# Shaping a minibinder for biotin carboxyl carrier protein

The surface this binder covers has two main parts. Near the target's N terminus, a helix lined with leucine and isoleucine lies alongside a strand with an acidic tip. Farther along the chain, another strand offers its backbone edge, methionine side chains and nearby acidic groups. The target is the biotin carboxyl carrier protein of bacterial acetyl-CoA carboxylase.

Target sequence: MELKDILNLIDRFEQSASVSMTIKLGDDELSLKKAEAYAPKTETIVAPQPAPAAAAPAVQSAVPADDQTSTPVRGDTINAPLVGTFYHAASPDDPPYVTVGQSVKKNETIGLIEAMKMMSEVPAPFDCVIEEILVDNGQLAAYDEPLMRVRKL

The starting design is a 72-residue minibinder with an arginine-rich helix and three strands.

Starting sequence: GPPPPAARRRMRRLMRRARRLARRLRAALAARLRARGRPPNLDGMRVGYNMEEQYAFISVPYDGILIEIRLR

The two are predicted to dock like this:
Amino acid sequence: MELKDILNLIDRFEQSASVSMTIKLGDDELSLKKAEAYAPKTETIVAPQPAPAAAAPAVQSAVPADDQTSTPVRGDTINAPLVGTFYHAASPDDPPYVTVGQSVKKNETIGLIEAMKMMSEVPAPFDCVIEEILVDNGQLAAYDEPLMRVRKL
Amino acid sequence: GPPPPAARRRMRRLMRRARRLARRLRAALAARLRARGRPPNLDGMRVGYNMEEQYAFISVPYDGILIEIRLR
Repeated sequence: MELKDILNLIDRFEQSASVSMTIKLGDDELSLKKAEAYAPKTETIVAPQPAPAAAAPAVQSAVPADDQTSTPVRGDTINAPLVGTFYHAASPDDPPYVTVGQSVKKNETIGLIEAMKMMSEVPAPFDCVIEEILVDNGQLAAYDEPLMRVRKL
Repeated sequence: GPPPPAARRRMRRLMRRARRLARRLRAALAARLRARGRPPNLDGMRVGYNMEEQYAFISVPYDGILIEIRLR
């Protein structure tokens, strides 16, 4: 599935009266849905974002929040885009995505969040240098919980 | 539990494809939003892997359309 094909299909879909479309190209699949065909405020294929790991997000761990969430973290942070278990590497045998002192560009993967049998990459929101990793490997992170302190470049 | 070695290799391969495609797609869609006088904000884009169904995915809300790509 090539980028030009995806862009052409999006353009044709935008001009069409169809409100949803799914196309298979070999083993790959493209799905397009106009706003009237999906929930208005709900983003996503990431179905698990609400409650399933309702177990222990930031609410349950709020007590020491002073050093992570309620304390002003100096500089910028990279925050969890969804609730789930944070991992520093793709597997226990792999090197971590980033280490303290490392420069990363916007949209580079700095870690993973796992929830409900789905693993989602956490991208850097801007060019930065990693100053501190705030959530240990394998710990649960709440939505929008600071994962790393960084220096914006 | 830990995924079998073949499943882990599949996941790595598919995620590499997904990251490359997502980077190019983000650039192209941002350019189109600029050309339409819209903010080129695609921060809602997500890249990940469905471990149960064994596919990589890209999900991006784009100008009133939800785009989903699954790579197998």

Every structure and outcome here is a computational prediction, and nothing has been measured experimentally. Each step makes a substitution in the baseline, the best binder so far.

## 1. D43G

Binder loop residue D43 only brushes target K106. Against the baseline, D43G is predicted to leave binding about unchanged. Glycine makes no lasting contact, suggesting that the glancing acid contributes little in this design. D43 stays.

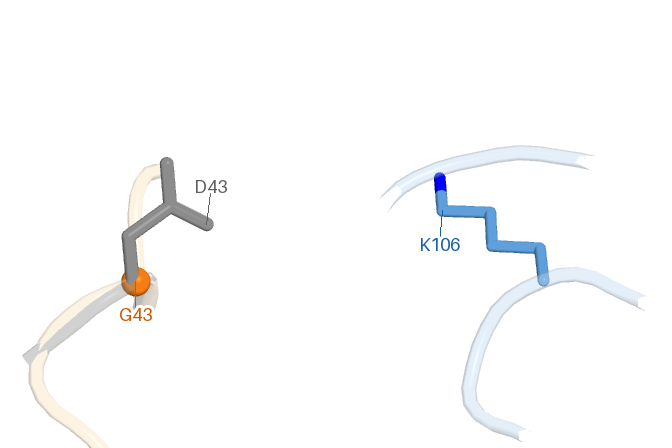
D43G beside target K106, with the old side chain in gray, the new one in orange and target residues in blue. Only one of the repeated predictions is pictured each time, with dashes for its possible hydrogen bonds; the description keeps to bonds found in a majority of the models.

## 2. R46M

R46, in the binder's first strand, hydrogen-bonds to target S120. The R46M variant's predicted affinity stays about level with the baseline. Methionine only grazes S120, while binder I69 gains contact with target L30. The hydrogen bond seems dispensable, but R46 remains.

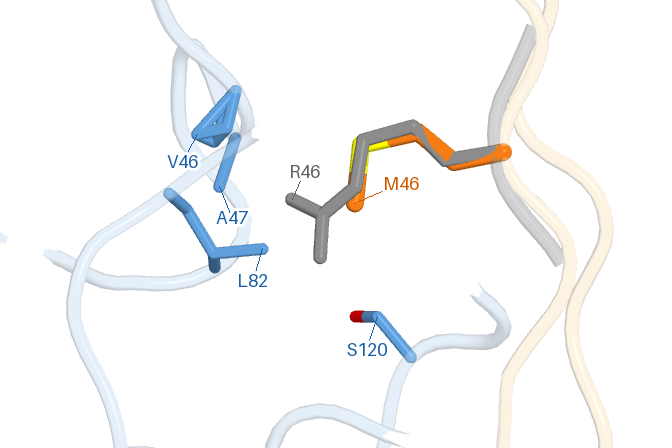
R46M with target V46, A47, L82 and S120.

## 3. S59V

S59, in the binder's second strand, has no persistent partner on the target. Put simply, S59V is expected to make this binder stick much as before. Valine finds no partner either, which probably explains the tie, and S59 stays.

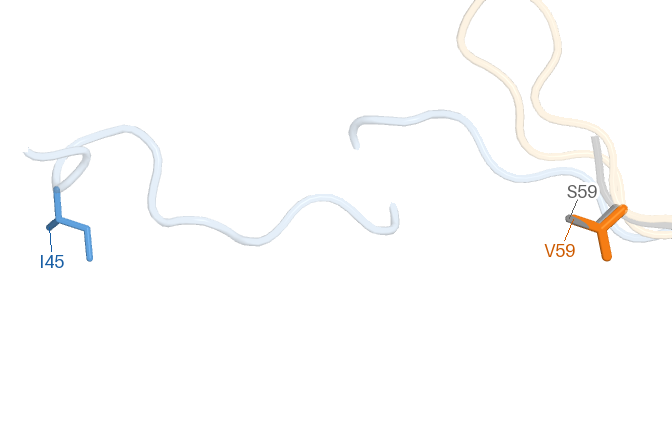
S59V with target I45.

## 4. R46Q

R46Q replaces the arginine bonded to target S120 with a shorter, neutral polar residue. Computation places it about level with the baseline. Glutamine holds no steady contact, and binder R19 stops resting against target E121. Again the hydrogen bond looks unimportant, and the baseline stands.

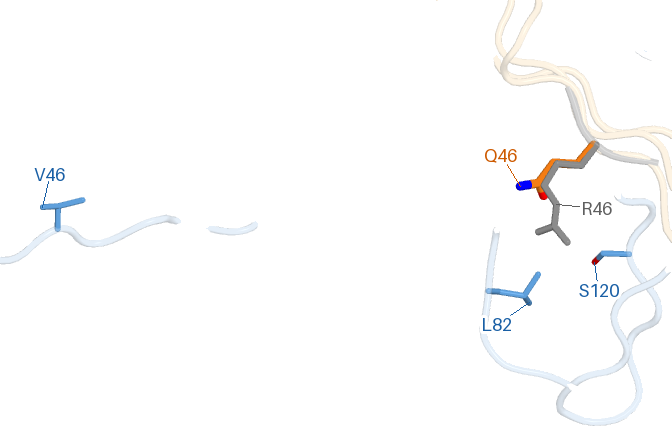
R46Q with target V46, L82 and S120.

## 5. R8D

R8, in the loop before the binder's helix, forms a salt bridge with target D93. For the R8D variant, predicted affinity improves. Aspartate has no stable target contact, although binder I69 now meets target L30. That contact also appeared with R46M without benefit, so the contacts do not explain the gain. Perhaps an acid suits the start of this very positive helix. R8D joins the baseline.

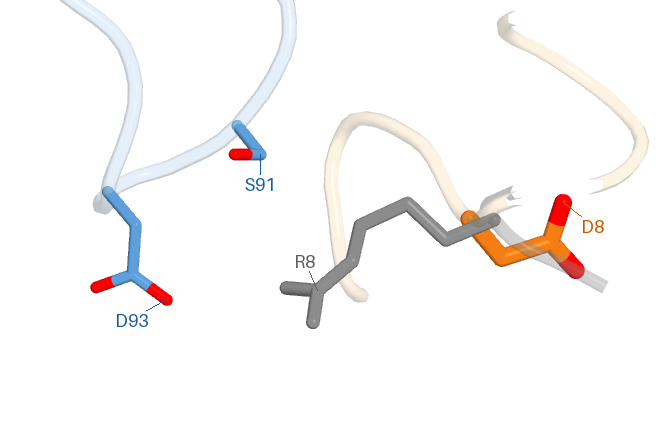
R8D with target S91 and D93.

## 6. V47I

V47, in the binder's first strand, shares a backbone hydrogen bond with target E121. The V47I variant is predicted to perform better than the baseline. The bond persists and no new contact appears, so the cause is unclear. Isoleucine may fill space better while keeping the beta-branched shape that strands favor. V47I is carried forward.

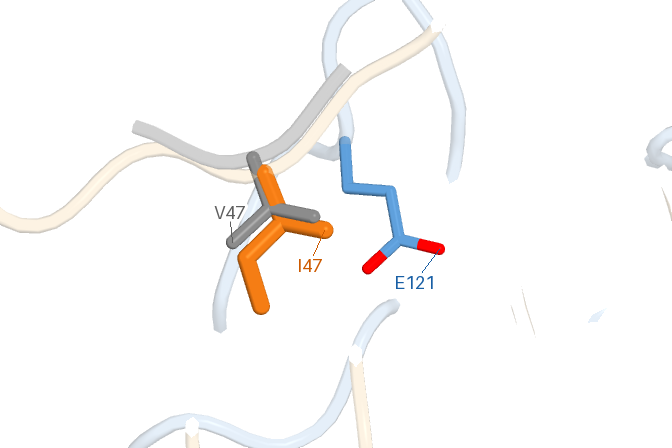
V47I with target E121.

## 7. L29Q

L29, on the binder's helix, lightly touches target L7 and I10. L29Q is predicted to leave a poorer binder than the baseline. Glutamine settles against L7, while binder R32 loses its contact there and binder R36 gains a salt bridge to target D11. A polar amide is probably costly beside this greasy patch, and L29 stays.

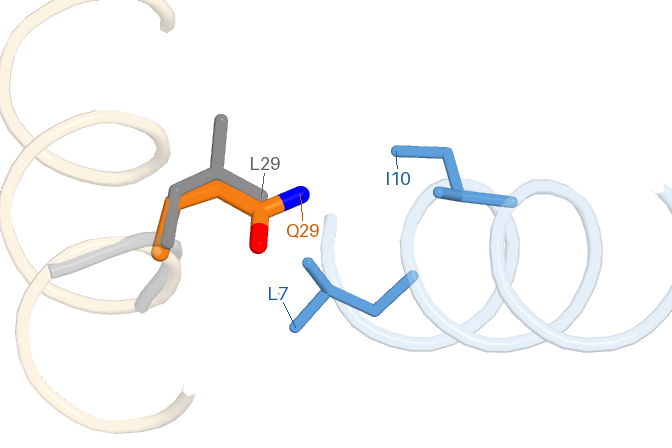
L29Q with target L7 and I10.

## 8. R26D

Binder helix residue R26 lies against target N107. The R26D variant's computed affinity sinks below the baseline. Aspartate loses that contact. Binder R12 also loses a hydrogen bond to target S91, and binder D43 loses the salt bridge it makes to target K106 in this baseline. The short acid probably cannot reach N107, letting the interface shift. R26 is kept.

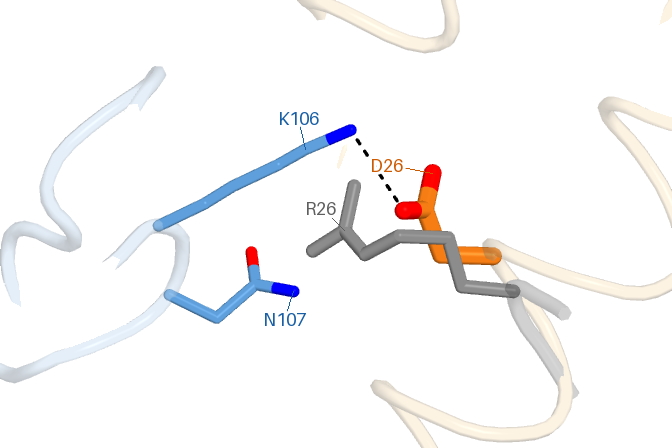
R26D with target K106 and N107.

## 9. E68M

E68, in the binder's third strand, pairs backbone to backbone with target S31. With E68M, the binder is expected to stick about as tightly as before. Methionine keeps the pairing, which probably depends little on the side chain. E68 remains.

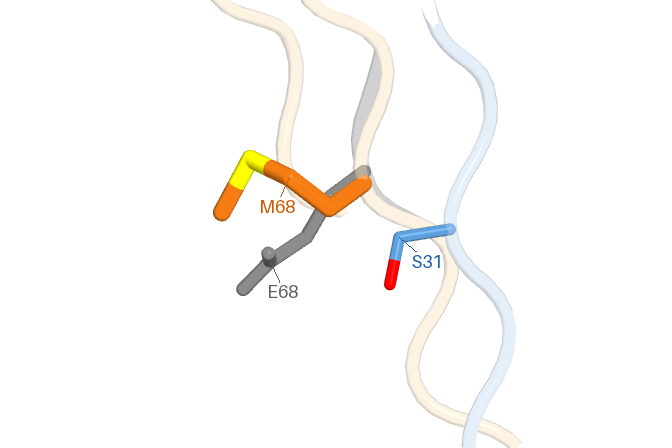
E68M with target S31.

## 10. Y49W

Y49, in the binder's first strand, makes a backbone hydrogen bond with target M119. Modelling places Y49W above the baseline. Tryptophan keeps the bond and presses against target L112 and M119. Elsewhere, binder M11, R12 and R19 lose contacts with target M119, S91 and E121, respectively. Covering nonpolar surface with the larger ring probably outweighs those losses. Y49W enters the baseline.

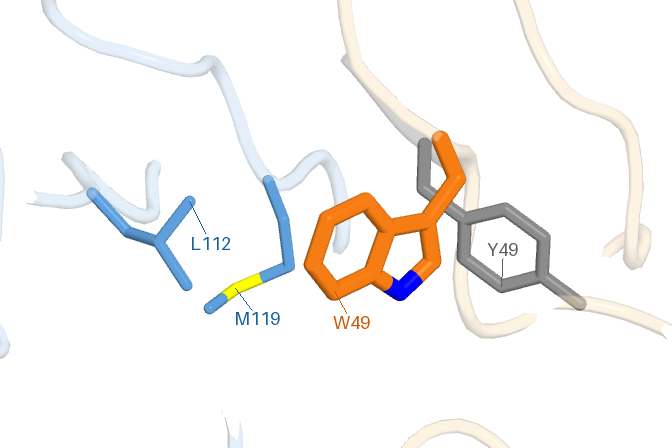
Y49W with target L112 and M119.

## 11. R72Y

R72, the binder's C-terminal residue, rests against target D27. For the R72Y variant, predicted affinity holds roughly steady. Tyrosine touches the same aspartate, suggesting that positive charge is unnecessary here. The substitution is not adopted.

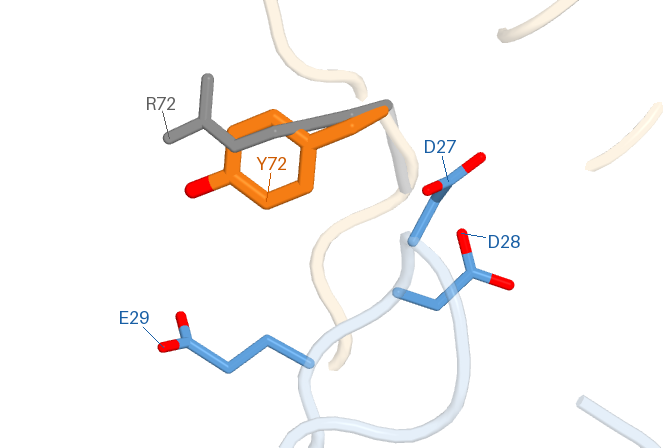
R72Y with target D27, D28 and E29.

## 12. N50E

N50, in the binder's first strand, leans on target M118. The N50E variant is predicted to perform on par with the baseline. Glutamate preserves the contact, and its charge apparently finds no useful partner. N50 stays.

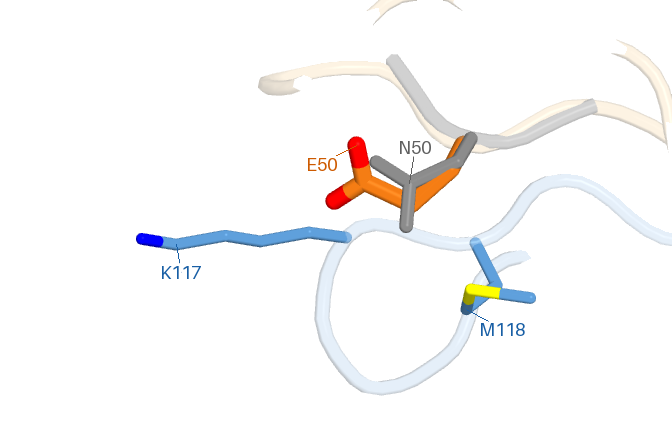
N50E with target K117 and M118.

## 13. I47F

Binder I47 holds the backbone hydrogen bond to target E121. Against the baseline, I47F is predicted to give a poorer binder. Phenylalanine keeps the bond and adds side-chain contact with E121, so more contact need not help. Valine and isoleucine are both compact and beta-branched, whereas the ring may be too bulky for this site. I47 is retained.

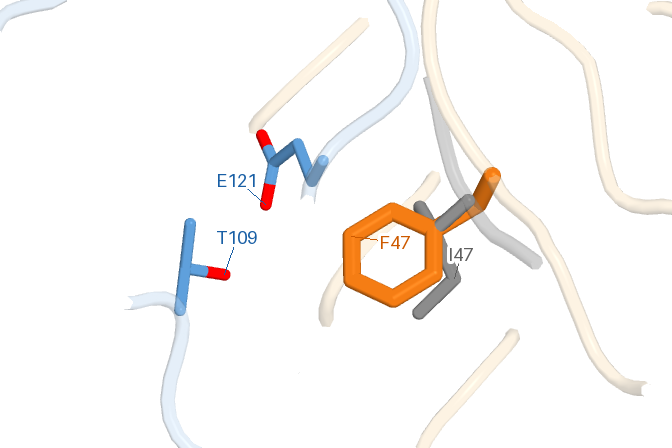
I47F with target T109 and E121.

## 14. G48D

G48, in the binder's first strand, skims target M119, S120 and E121. The G48D variant's predicted affinity falls far below the baseline. Aspartate presses against S120 and hydrogen-bonds to it, but binder M51 loses its contacts with target E114 and K117, including the backbone bond to K117. New contacts from binder P5 to target Y87 and M119, and from binder R12 to target S91, do not compensate. The added side chain probably pries the paired strands apart. G48 stays.

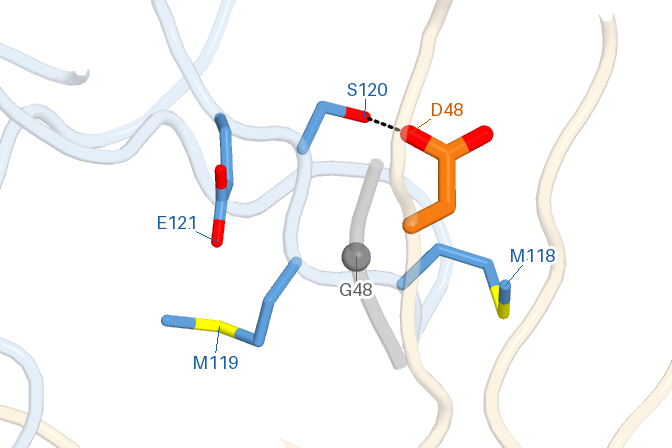
G48D with target M118, M119, S120 and E121.

## 15. R72N

R72N swaps the terminal arginine lying against target D27 for a small amide. The binder is expected to stick about as well as before. Asparagine still touches D27 and hydrogen-bonds to its backbone, while its own backbone bonds to target D28. With arginine, tyrosine and asparagine faring alike, this chain end may be too mobile to matter much. R72 remains.

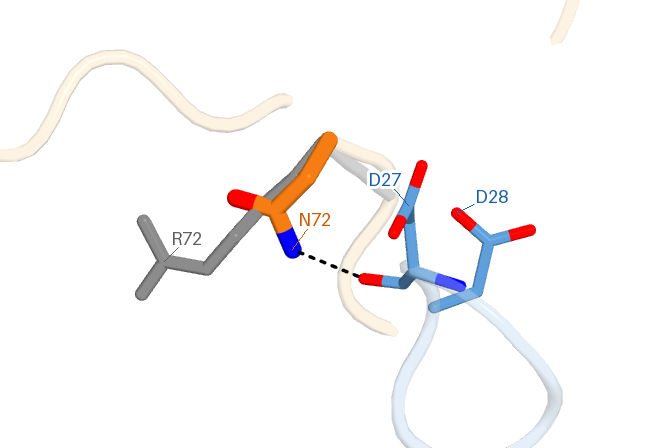
R72N with target D27 and D28.

## 16. R70M

R70, in the binder's third strand, holds target E29 through a backbone hydrogen bond and a salt bridge. Computation places R70M about level with the baseline. Methionine keeps the backbone bond and lies along E29, so the salt bridge appears replaceable. The baseline is unchanged.

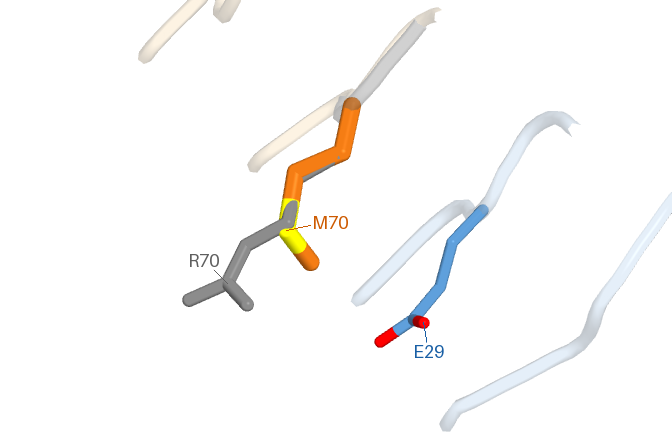
R70M with target E29.

## The resulting design

The best design is R8D+V47I+Y49W. It is predicted to bind far better than the starting design, and its interface is modelled with confidence.

Final sequence: GPPPPAADRRMRRLMRRARRLARRLRAALAARLRARGRPPNLDGMRIGWNMEEQYAFISVPYDGILIEIRLR

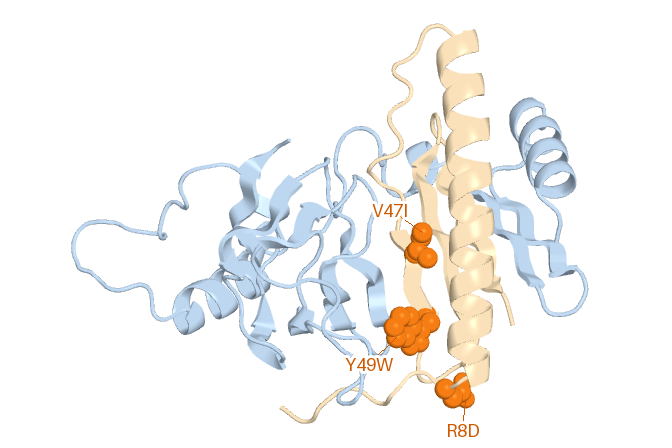
The whole final complex, with the target in pale blue, the binder in pale orange and the side chains of R8D+V47I+Y49W as orange spheres.

## What this target wants

The predictions favor a binder strand paired closely with target K117 through E121. Along it, they favor isoleucine at position 47, glycine at 48, and tryptophan at 49 to cover target L112 and M119. Binder M51 extends the pairing, and aspartate is preferred to arginine at binder position 8, for uncertain reasons.

On the target's N-terminal helix, nonpolar binder residues L21, L25, I65, I67 and I69 supply much of the modelled contact, though none was varied. The binder's third strand pairs with the target through its backbone, and positions 68, 70 and 72 tolerate the substitutions tried, as do 43, 46, 50 and 59.

The predictions argue against glutamine in place of binder L29, aspartate in place of the long R26, phenylalanine at 47 and, most strongly, aspartate at 48, where there seems to be little room for a side chain.